Interviewer: The target is the MD-2-related lipid-recognition domain-containing protein from Ixodidae.

Target sequence: MIRFAITVLLLGLALGQRRNIAYEDCGCNAKILSVEIEPCDSDPCVLKRGTTSKIHFTLIADQDSETASLSASIRMFLGFMMPIPGLESNLCKDIIQCPVVKGKTYTGVMEVAVPSFAPSMETSVQIKIVGDKGVSICTKSNVLIE

Starting binder sequence: MEEEEEEEEEEEEERYEEIVRKLEKMLERAVREGDEDGFEFLLWFLKFFLREENMSPRIREAARRLRRRVMREYRRMLEERSQ

The predicted pose of the binder on its target:
Amino acid sequence: MIRFAITVLLLGLALGQRRNIAYEDCGCNAKILSVEIEPCDSDPCVLKRGTTSKIHFTLIADQDSETASLSASIRMFLGFMMPIPGLESNLCKDIIQCPVVKGKTYTGVMEVAVPSFAPSMETSVQIKIVGDKGVSICTKSNVLIE
Amino acid sequence: MEEEEEEEEEEEEERYEEIVRKLEKMLERAVREGDEDGFEFLLWFLKFFLREENMSPRIREAARRLRRRVMREYRRMLEERSQ
């Protein structure tokens, strides 16, 4: 049973304060092996205004696809969903290698800038990835913006 | 079916109205405190809020008036800072 020891070792080597996050599955067909936010020291992650965070992901593709389109949104007050600015929606550009092959493992990093004008709040972020054959990933995660 | 659809439209209308009221309060705070980030947030939020296709004309006009007021108050604050 080396899995537990490997996890502890990796956390000890993650000097960039990288943390696996809890998420709600809202329609995933791909298998998520891991999703980590850097920096993150707590659950929910505290994302500081005026800084940039990295989202590291590893997933097993559910479909053959020429395309991979990212849609990221954040829940504002009264349930109004706002698109997260500055994110590259075309994952094939330089985040993953396309075409996507069903069953292959994909690892990538997305950078998210938290605007300095963002309000202080605890809220949720929804991430969707859509390929040629439909939704591959749908997750919701809580974050605290400070 | 028609009744359920009408109820959903009324709830959505009330939600959009409450959003506008919340934004108005945020503008009042931004003006009172000279909070530049508050003005920037309001402009960002209103940019996407006004793109909602299901917003009634009444609420859309209220949101447009609010955006004009945000711009006017922001300009005023910047002018006061420059002497």
């Amino acid at each position: 049973m080396i899995r537990f020891a490997i996890t502890v070792l990796l956390l000890g080597l993650a000097l960039g304060q990288r943390r696996n996050i809890a998420y709600e599955d809202c329609g995933c067909n791909a298998k998520i092996l891991s999703v980590e936010i850097e920096p993150c020291d707590s659950d929910p992650c505290v994302l500081k205004r005026g800084t940039t965070s990295k989202i590291h992901f590893t997933l097993i593709a559910d479909q053959d696809s020429e395309t991979a389109s990212l849609s990221a949104s954040i829940r504002m007050f009264l349930g109004f969903m706002m698109p997260i600015p500055g994110l590259e929606s075309n994952l094939c550009k330089d985040i993953i290698q396309c075409p996507v092959v069903k069953g292959k493992t994909y690892t990538g990093v997305m950078e998210v800038a938290v605007p300095s004008f963002a309000p202080s709040m605890e809220t949720s972020v929804q991430i969707k990835i859509v390929g040629d054959k439909g939704v591959s990933i749908c997750t919701k995660s809580n974050v605290l913006i400070e | 079916m028609e009744e359920e659809e009408e109820e959903e439209e009324e709830e959505e209308e009330e939600r959009y109205e409450e959003i506008v009221r919340k934004l108005e309060k945020m503008l009042e705070r931004a003006v009172r405190e000279g909070d530049e980030d508050g003005f920037e947030f309001l402009l960002w939020f209103l940019k996407f809020f006004l793109r909602e296709e299901n917003m009634s004309p009444r609420i859309r006009e209220a949101a447009r008036r609010l955006r004009r007021r945000v711009m006017r108050e922001y300009r005023r604050m910047l002018e006061e800072r420059s002497q």

Designer: All structures and binding effects described here are predicted; none are measured.

Interviewer: Assume the first trial introduces F45Y into the binder. Is binding predicted to drop?

Designer: Yes, it is predicted to drop. Phe45, on the binder's second helix, lies against the target's Met76, Phe77, Phe80 and Met82. Tyrosine keeps those neighbours, but its hydroxyl is probably unwelcome in such oily surroundings.

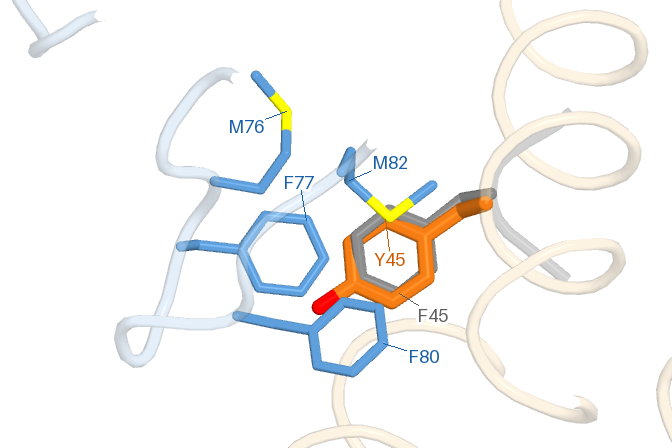
F45Y beside the target's Met76, Phe77, Phe80 and Met82, with the old side chain gray, the new one orange and target residues blue. The close-ups each come from a single predicted structure, whose polar contacts are dashed; some don't hold up in repeat predictions, and the text doesn't count them.

Interviewer: I need a binder at least as good as the best design so far. Does F41E clear that bar?

Designer: No, it is predicted to fall far short. Phe41, on the same helix, meets the target's Met76, Phe77, Phe117 and Pro119. With glutamate, no reliable bound arrangement emerges, plausibly because burying a charge among nonpolar groups is costly.

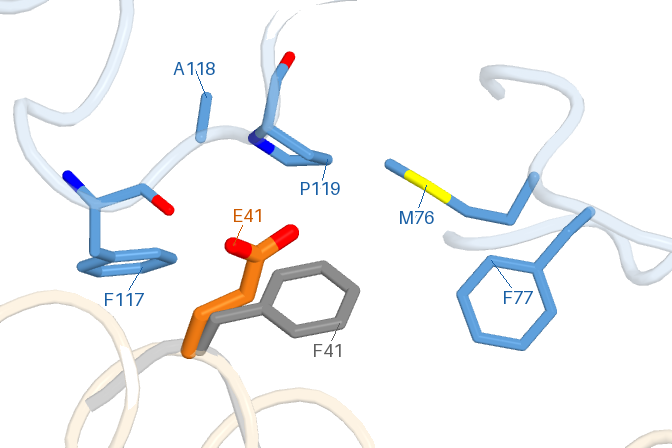
F41E laid onto the earlier pose, near the target's Met76, Phe77, Phe117 and Pro119.

Interviewer: Would M26S, D37V, E40V and E52N together compromise the binder's hold?

Designer: Yes, the predicted hold weakens. On the first helix, Ser26 loses methionine's contact with the target's Phe77, while the loop residue Asn52 only grazes the target's Phe80. Both valines, on the second helix, still touch the target's Phe117, and the binder's Lys22 gains the target's Leu78. Lost packing may matter, but no single replacement can be blamed.

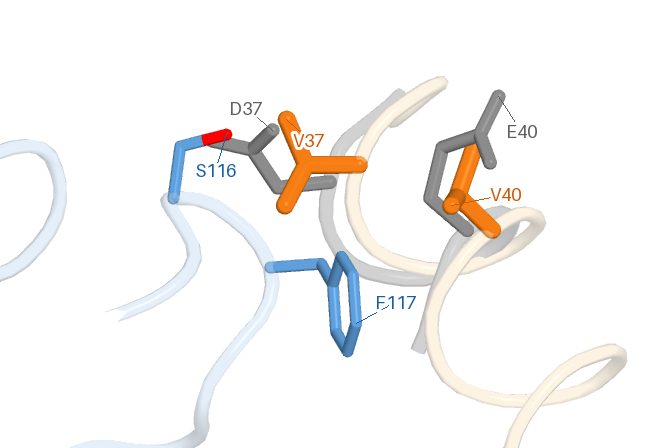
D37V and E40V beside the target's Ser116 and Phe117.

Interviewer: After E18F, I19V, D37Y and F45E, does the binder attach better than before?

Designer: No, it is predicted to attach far less well, with no dependable pose. Originally, Glu18 and Ile19 on the first helix touch the target's Leu78, Ile19 also reaches its Phe80, and Asp37 meets its Phe117. I suspect the charge at position 45, where even tyrosine is unfavourable, though this trial cannot isolate it.

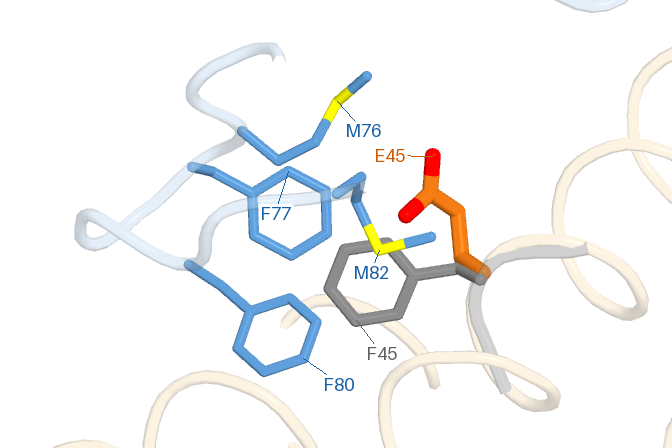
F45E laid onto the earlier pose, near the target's Met76, Phe77, Phe80 and Met82.

Interviewer: Does F48L outperform the best design so far?

Designer: No, it underperforms in the prediction. Leucine, like phenylalanine at this second-helix position, rests against the target's Met82 and Pro83. The contacts don't explain the loss; its shape may simply fit less well.

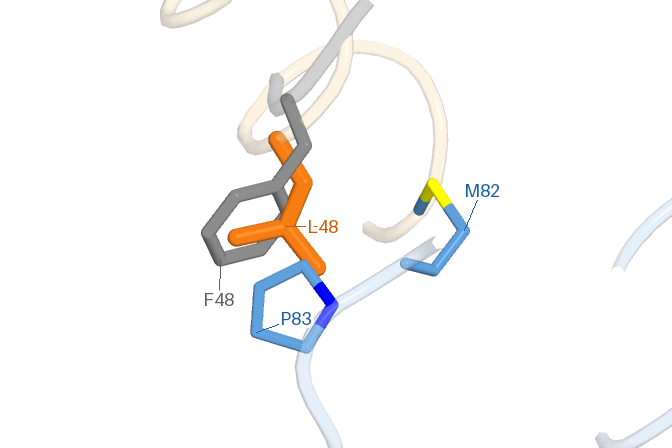
F48L beside the target's Met82 and Pro83.

Interviewer: Suppose we introduce E52D. Is binding predicted to drop?

Designer: No, it should stay about level. The shorter acid still touches the target's Phe80, suggesting that glutamate's extra length adds little in this loop. Glu52 stays for now.

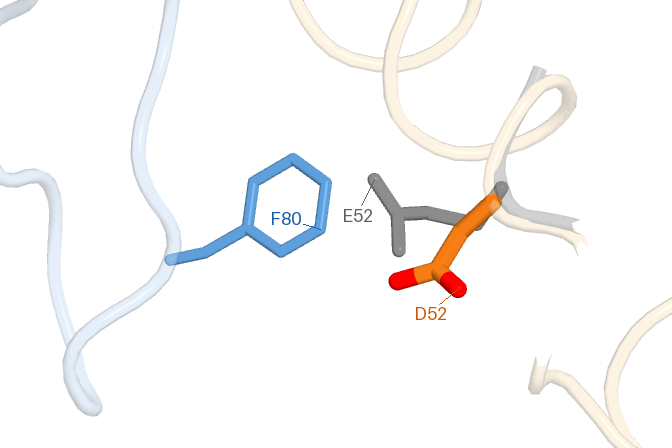
E52D beside the target's Phe80.

Interviewer: Does F49W at least match the best design so far?

Designer: No, it is predicted to fall short. Tryptophan keeps this second-helix position's contact with the target's Phe80, but the binder's Ile19 and Glu52 lose theirs. The larger ring may crowd out its neighbours.

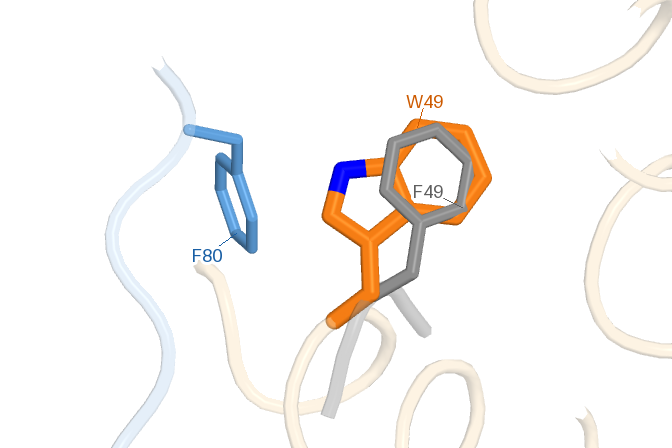
F49W beside the target's Phe80.

Interviewer: Would F49I compromise the hold?

Designer: Unlikely; the predicted hold is about the same. Isoleucine still meets the target's Phe80. The binder's Arg15 gains that contact and Glu52 loses it, while Phe45 parts from the target's Phe77. An aromatic ring seems optional here, though Phe49 is retained.

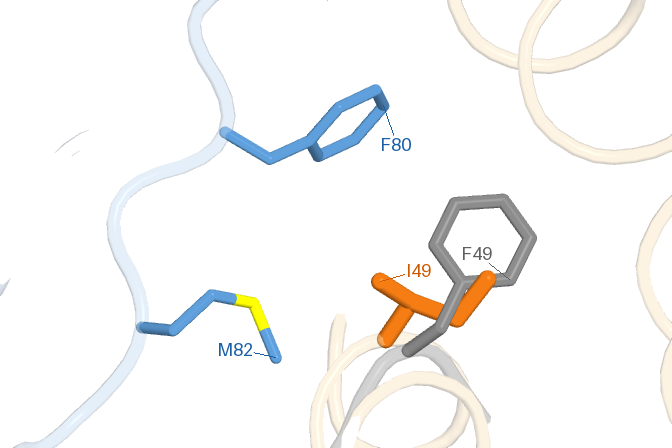
F49I beside the target's Phe80 and Met82.

Interviewer: With F49A, does the binder attach better?

Designer: No, it is predicted to attach less well. Alanine still touches the target's Phe80, but a methyl group offers little surface. Taken together, these trials suggest that position 49 prefers a hydrophobic side chain of intermediate size.

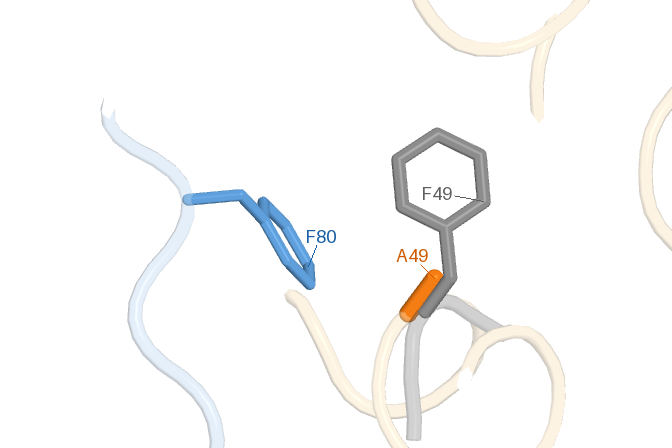
F49A beside the target's Phe80.

Interviewer: Does E40R outperform the best design so far?

Designer: Yes, it is predicted to bind better. Arginine keeps glutamate's packing against the target's Phe117 and adds a hydrogen bond to Ser116 in the same target loop. Its long chain can lie along a ring while its tip donates the bond, which probably explains the gain. E40R is carried forward.

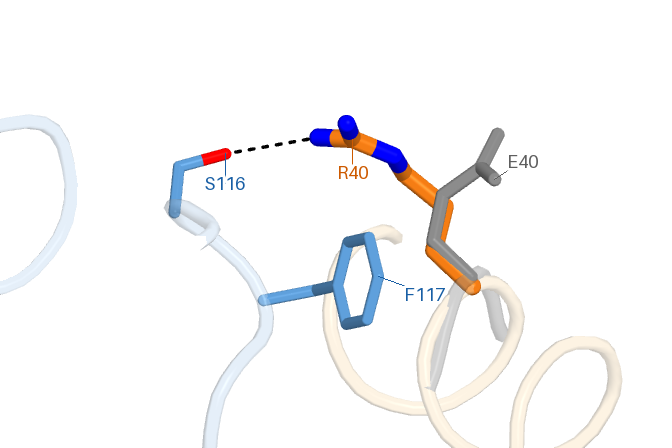
E40R beside the target's Ser116 and Phe117.

Interviewer: Assume E18D, F45L, F48Y and E52R are added. Is binding predicted to drop?

Designer: Yes, it is. Leu45 and Tyr48 keep their predecessors' partners, but Asp18 only brushes the target's Leu78, and Arg52 scarcely reaches its Phe80 and Met81. The binder's Arg40 also loses its hydrogen bond, and Phe41 leaves the target's Phe77. The loss may be spread over several replacements.

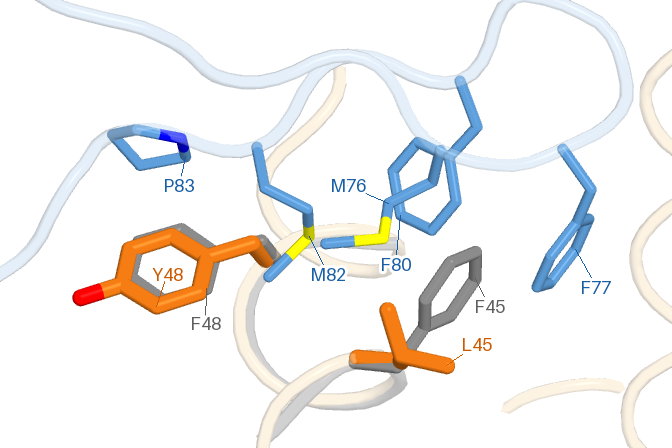
F45L and F48Y beside the target's Met76, Phe77, Phe80, Met82 and Pro83.

Interviewer: Do R40L, F41Y, F48Y and E52S together clear the bar set by the best design so far?

Designer: No, the prediction falls short. Leu40 touches the target's Phe117 but cannot hydrogen-bond to its Ser116. Both tyrosines keep the old contacts, while Ser52 hardly meets the target's Phe80. Giving up arginine is a plausible cause, though the added hydroxyls could contribute.

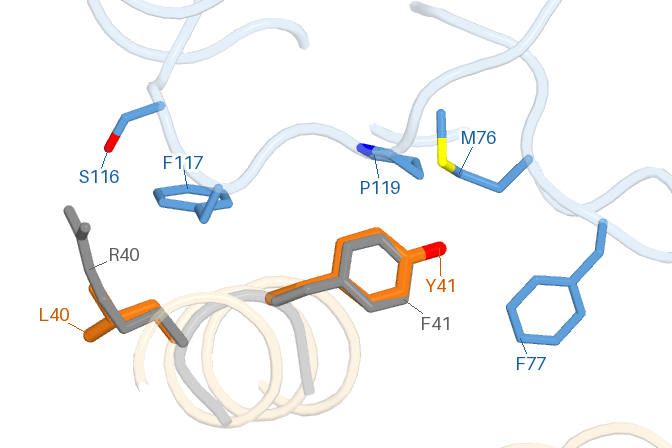
F41Y and R40L beside the target's Met76, Phe77, Ser116, Phe117 and Pro119.

Interviewer: Would D37N, F41L, F48V and E52A compromise the hold?

Designer: Unlikely; the hold is predicted to tighten. Asn37 stays against the target's Phe117 and adds a hydrogen bond to the backbone of its Ser116, something an amide can donate and a charged aspartate cannot. Leu41 keeps the target's Phe117 and Pro119 but gives up Met76 and Phe77. Val48 retains the target's Met82 and Pro83 and gains Phe80, which the binder's Ala52 still touches and its Tyr16 now reaches. The credit belongs to the set, and all of it is carried forward.

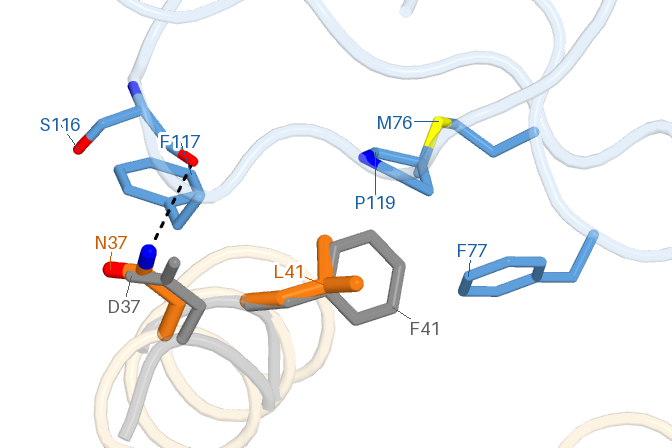
F41L and D37N beside the target's Met76, Phe77, Ser116, Phe117 and Pro119.

Interviewer: After M26R, does the binder attach better than that?

Designer: No, predicted attachment is about as before. Arginine lies against the target's Phe77 as methionine does, perhaps using the hydrocarbon part of its side chain. Met26 stays.

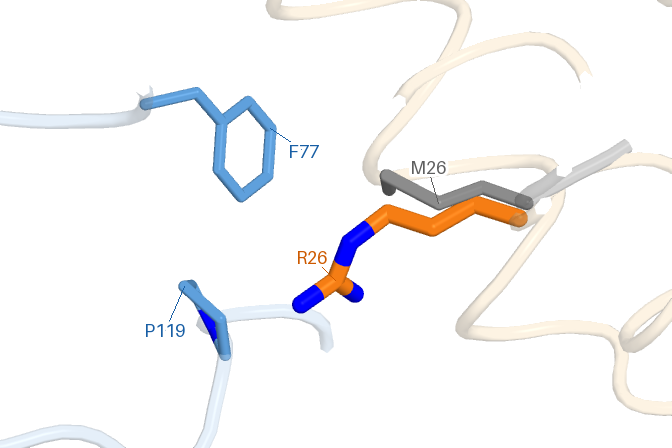
M26R beside the target's Phe77 and Pro119.

Interviewer: Does V48L outperform the best design so far?

Designer: No, it is predicted to do far worse. Leucine keeps the target's Met82 but loses Phe80 and Pro83. The binder's Arg15 and Asn37 lose their hydrogen bonds to the target's backbone at Leu78 and Ser116, and Leu23 leaves the target's Phe77, although Trp44 gains its Pro85. Leucine has now lost to both phenylalanine and valine here, which suggests a problem of shape more than size.

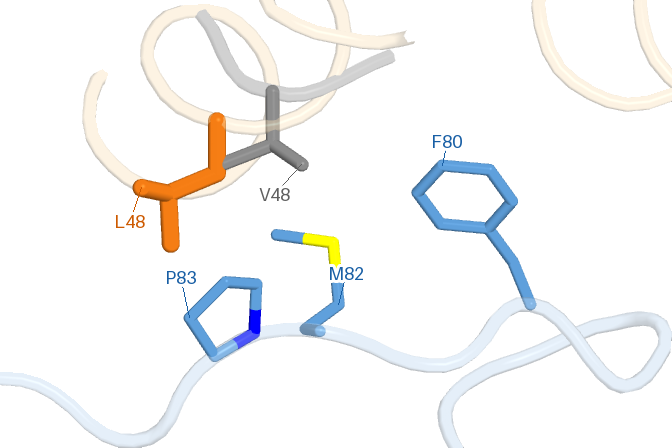
V48L beside the target's Phe80, Met82 and Pro83.

Interviewer: Suppose E4R, R15M, W44F and V48L come together. Is binding predicted to drop?

Designer: Yes, sharply, and no trustworthy pose remains. Glu4, early in the first helix, has no lasting target contact to lose. Methionine cannot make Arg15's side-chain hydrogen bond, and phenylalanine shrinks Trp44, which spans the target's Met76, Met82 and Phe117. Since V48L alone is so damaging, the others cannot be judged here.

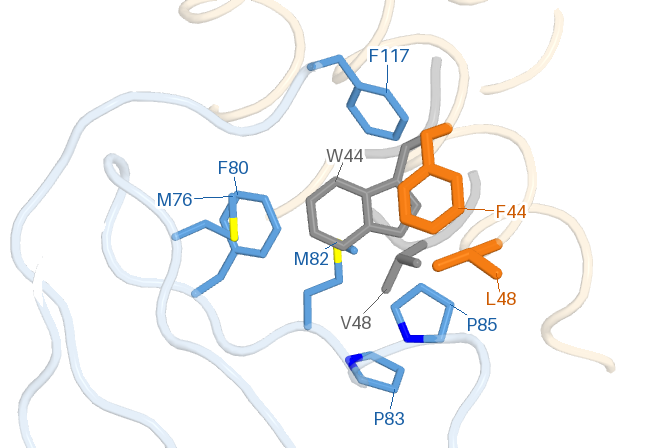
W44F and V48L beside the target's Met76, Phe80, Met82, Pro83, Pro85 and Phe117.

Interviewer: Is I19W at least as good as the best design so far?

Designer: No, it falls short in the prediction. The binder shifts, and position 19 trades the target's Leu78 and Phe80 for Met82, Pro83 and a hydrogen bond to Met81's backbone. The binder's Lys22 and Met26 gain the target's Phe80, and Leu23 gains its Met82, but Arg15's hydrogen bond and the contacts of Tyr16 and Glu18 disappear. Tryptophan seems too bulky for the original fit.

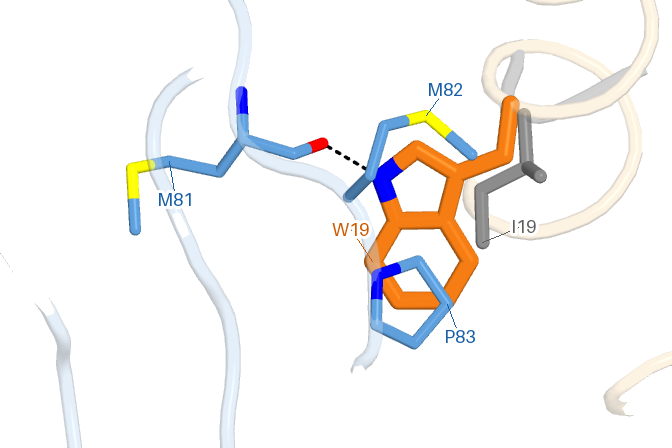
I19W beside the target's Met81, Met82 and Pro83, with the old binder laid onto the new pose.

Interviewer: Would I19L compromise the hold?

Designer: Unlikely; the predicted hold stays about the same. Leucine keeps the target's Leu78 and Phe80 and picks up Phe77, which the binder's Leu23 lets go. A similarly sized hydrophobic group seems to serve equally well, and Ile19 stays.

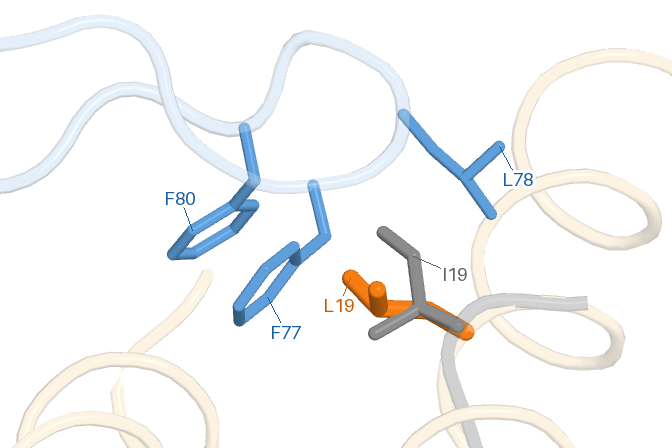
I19L beside the target's Phe77, Leu78 and Phe80.

Interviewer: With W44L, does the binder attach better?

Designer: No, it is predicted to attach far less well, with no convincing bound pose. Tryptophan's broad ring, on the second helix, links the target's strand residues Met76 and Met82 with its loop residue Phe117. Leucine is probably too small to bridge them.

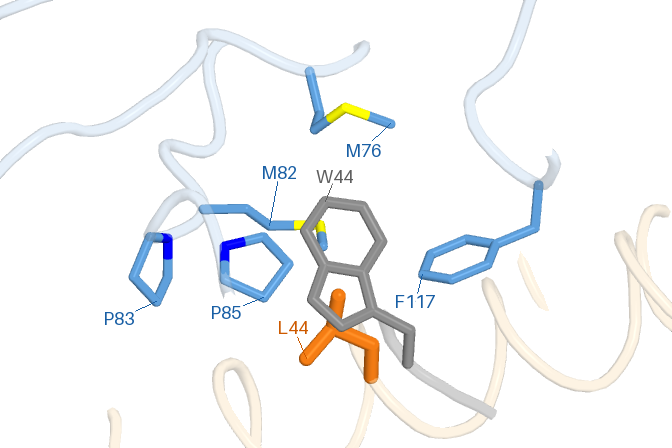
W44L beside the target's Met76, Met82, Pro83, Pro85 and Phe117.

Interviewer: Which design is best overall?

Designer: The one carrying D37N, E40R, F41L, F48V and E52A. It is predicted to bind better than the start, with a confidently modelled interface.

Final binder sequence: MEEEEEEEEEEEEERYEEIVRKLEKMLERAVREGDENGFRLLLWFLKVFLRAENMSPRIREAARRLRRRVMREYRRMLEERSQ

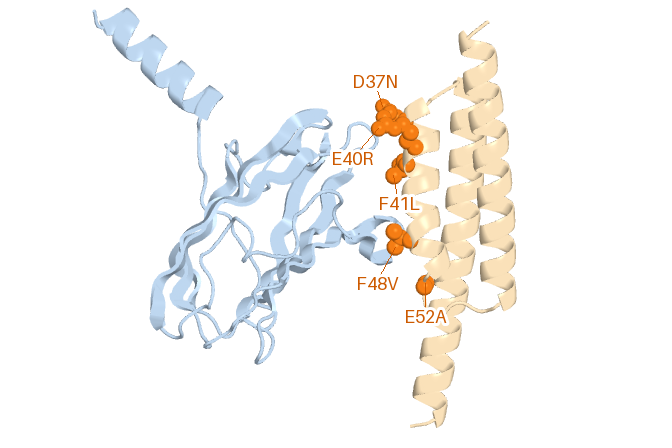
The final complex, with the target pale blue, the binder pale orange and side chains that differ from the start as orange spheres.

Interviewer: What does this target want from a binder?

Designer: The predictions favor hydrophobic cover for the target's Met76, Phe77, Leu78, Phe80, Met82 and Phe117. On the binder, that means a broad tryptophan at 44, phenylalanine at 45, a nonpolar residue at 41, and intermediate hydrophobic bulk at 19 and 49. Valine at 48 works within the improved combination.

Around that core, they favor hydrogen-bond donors: Arg40 and Asn37 for the target's Ser116, and Arg15 for its Leu78 backbone, though only Arg40's benefit is isolated. Positions 26 and 52 tolerate some variation. They disfavor a buried acid at 41 and probably 45, tyrosine at 45, tryptophan at 19 or 49, alanine at 49, and leucine at 44 or 48.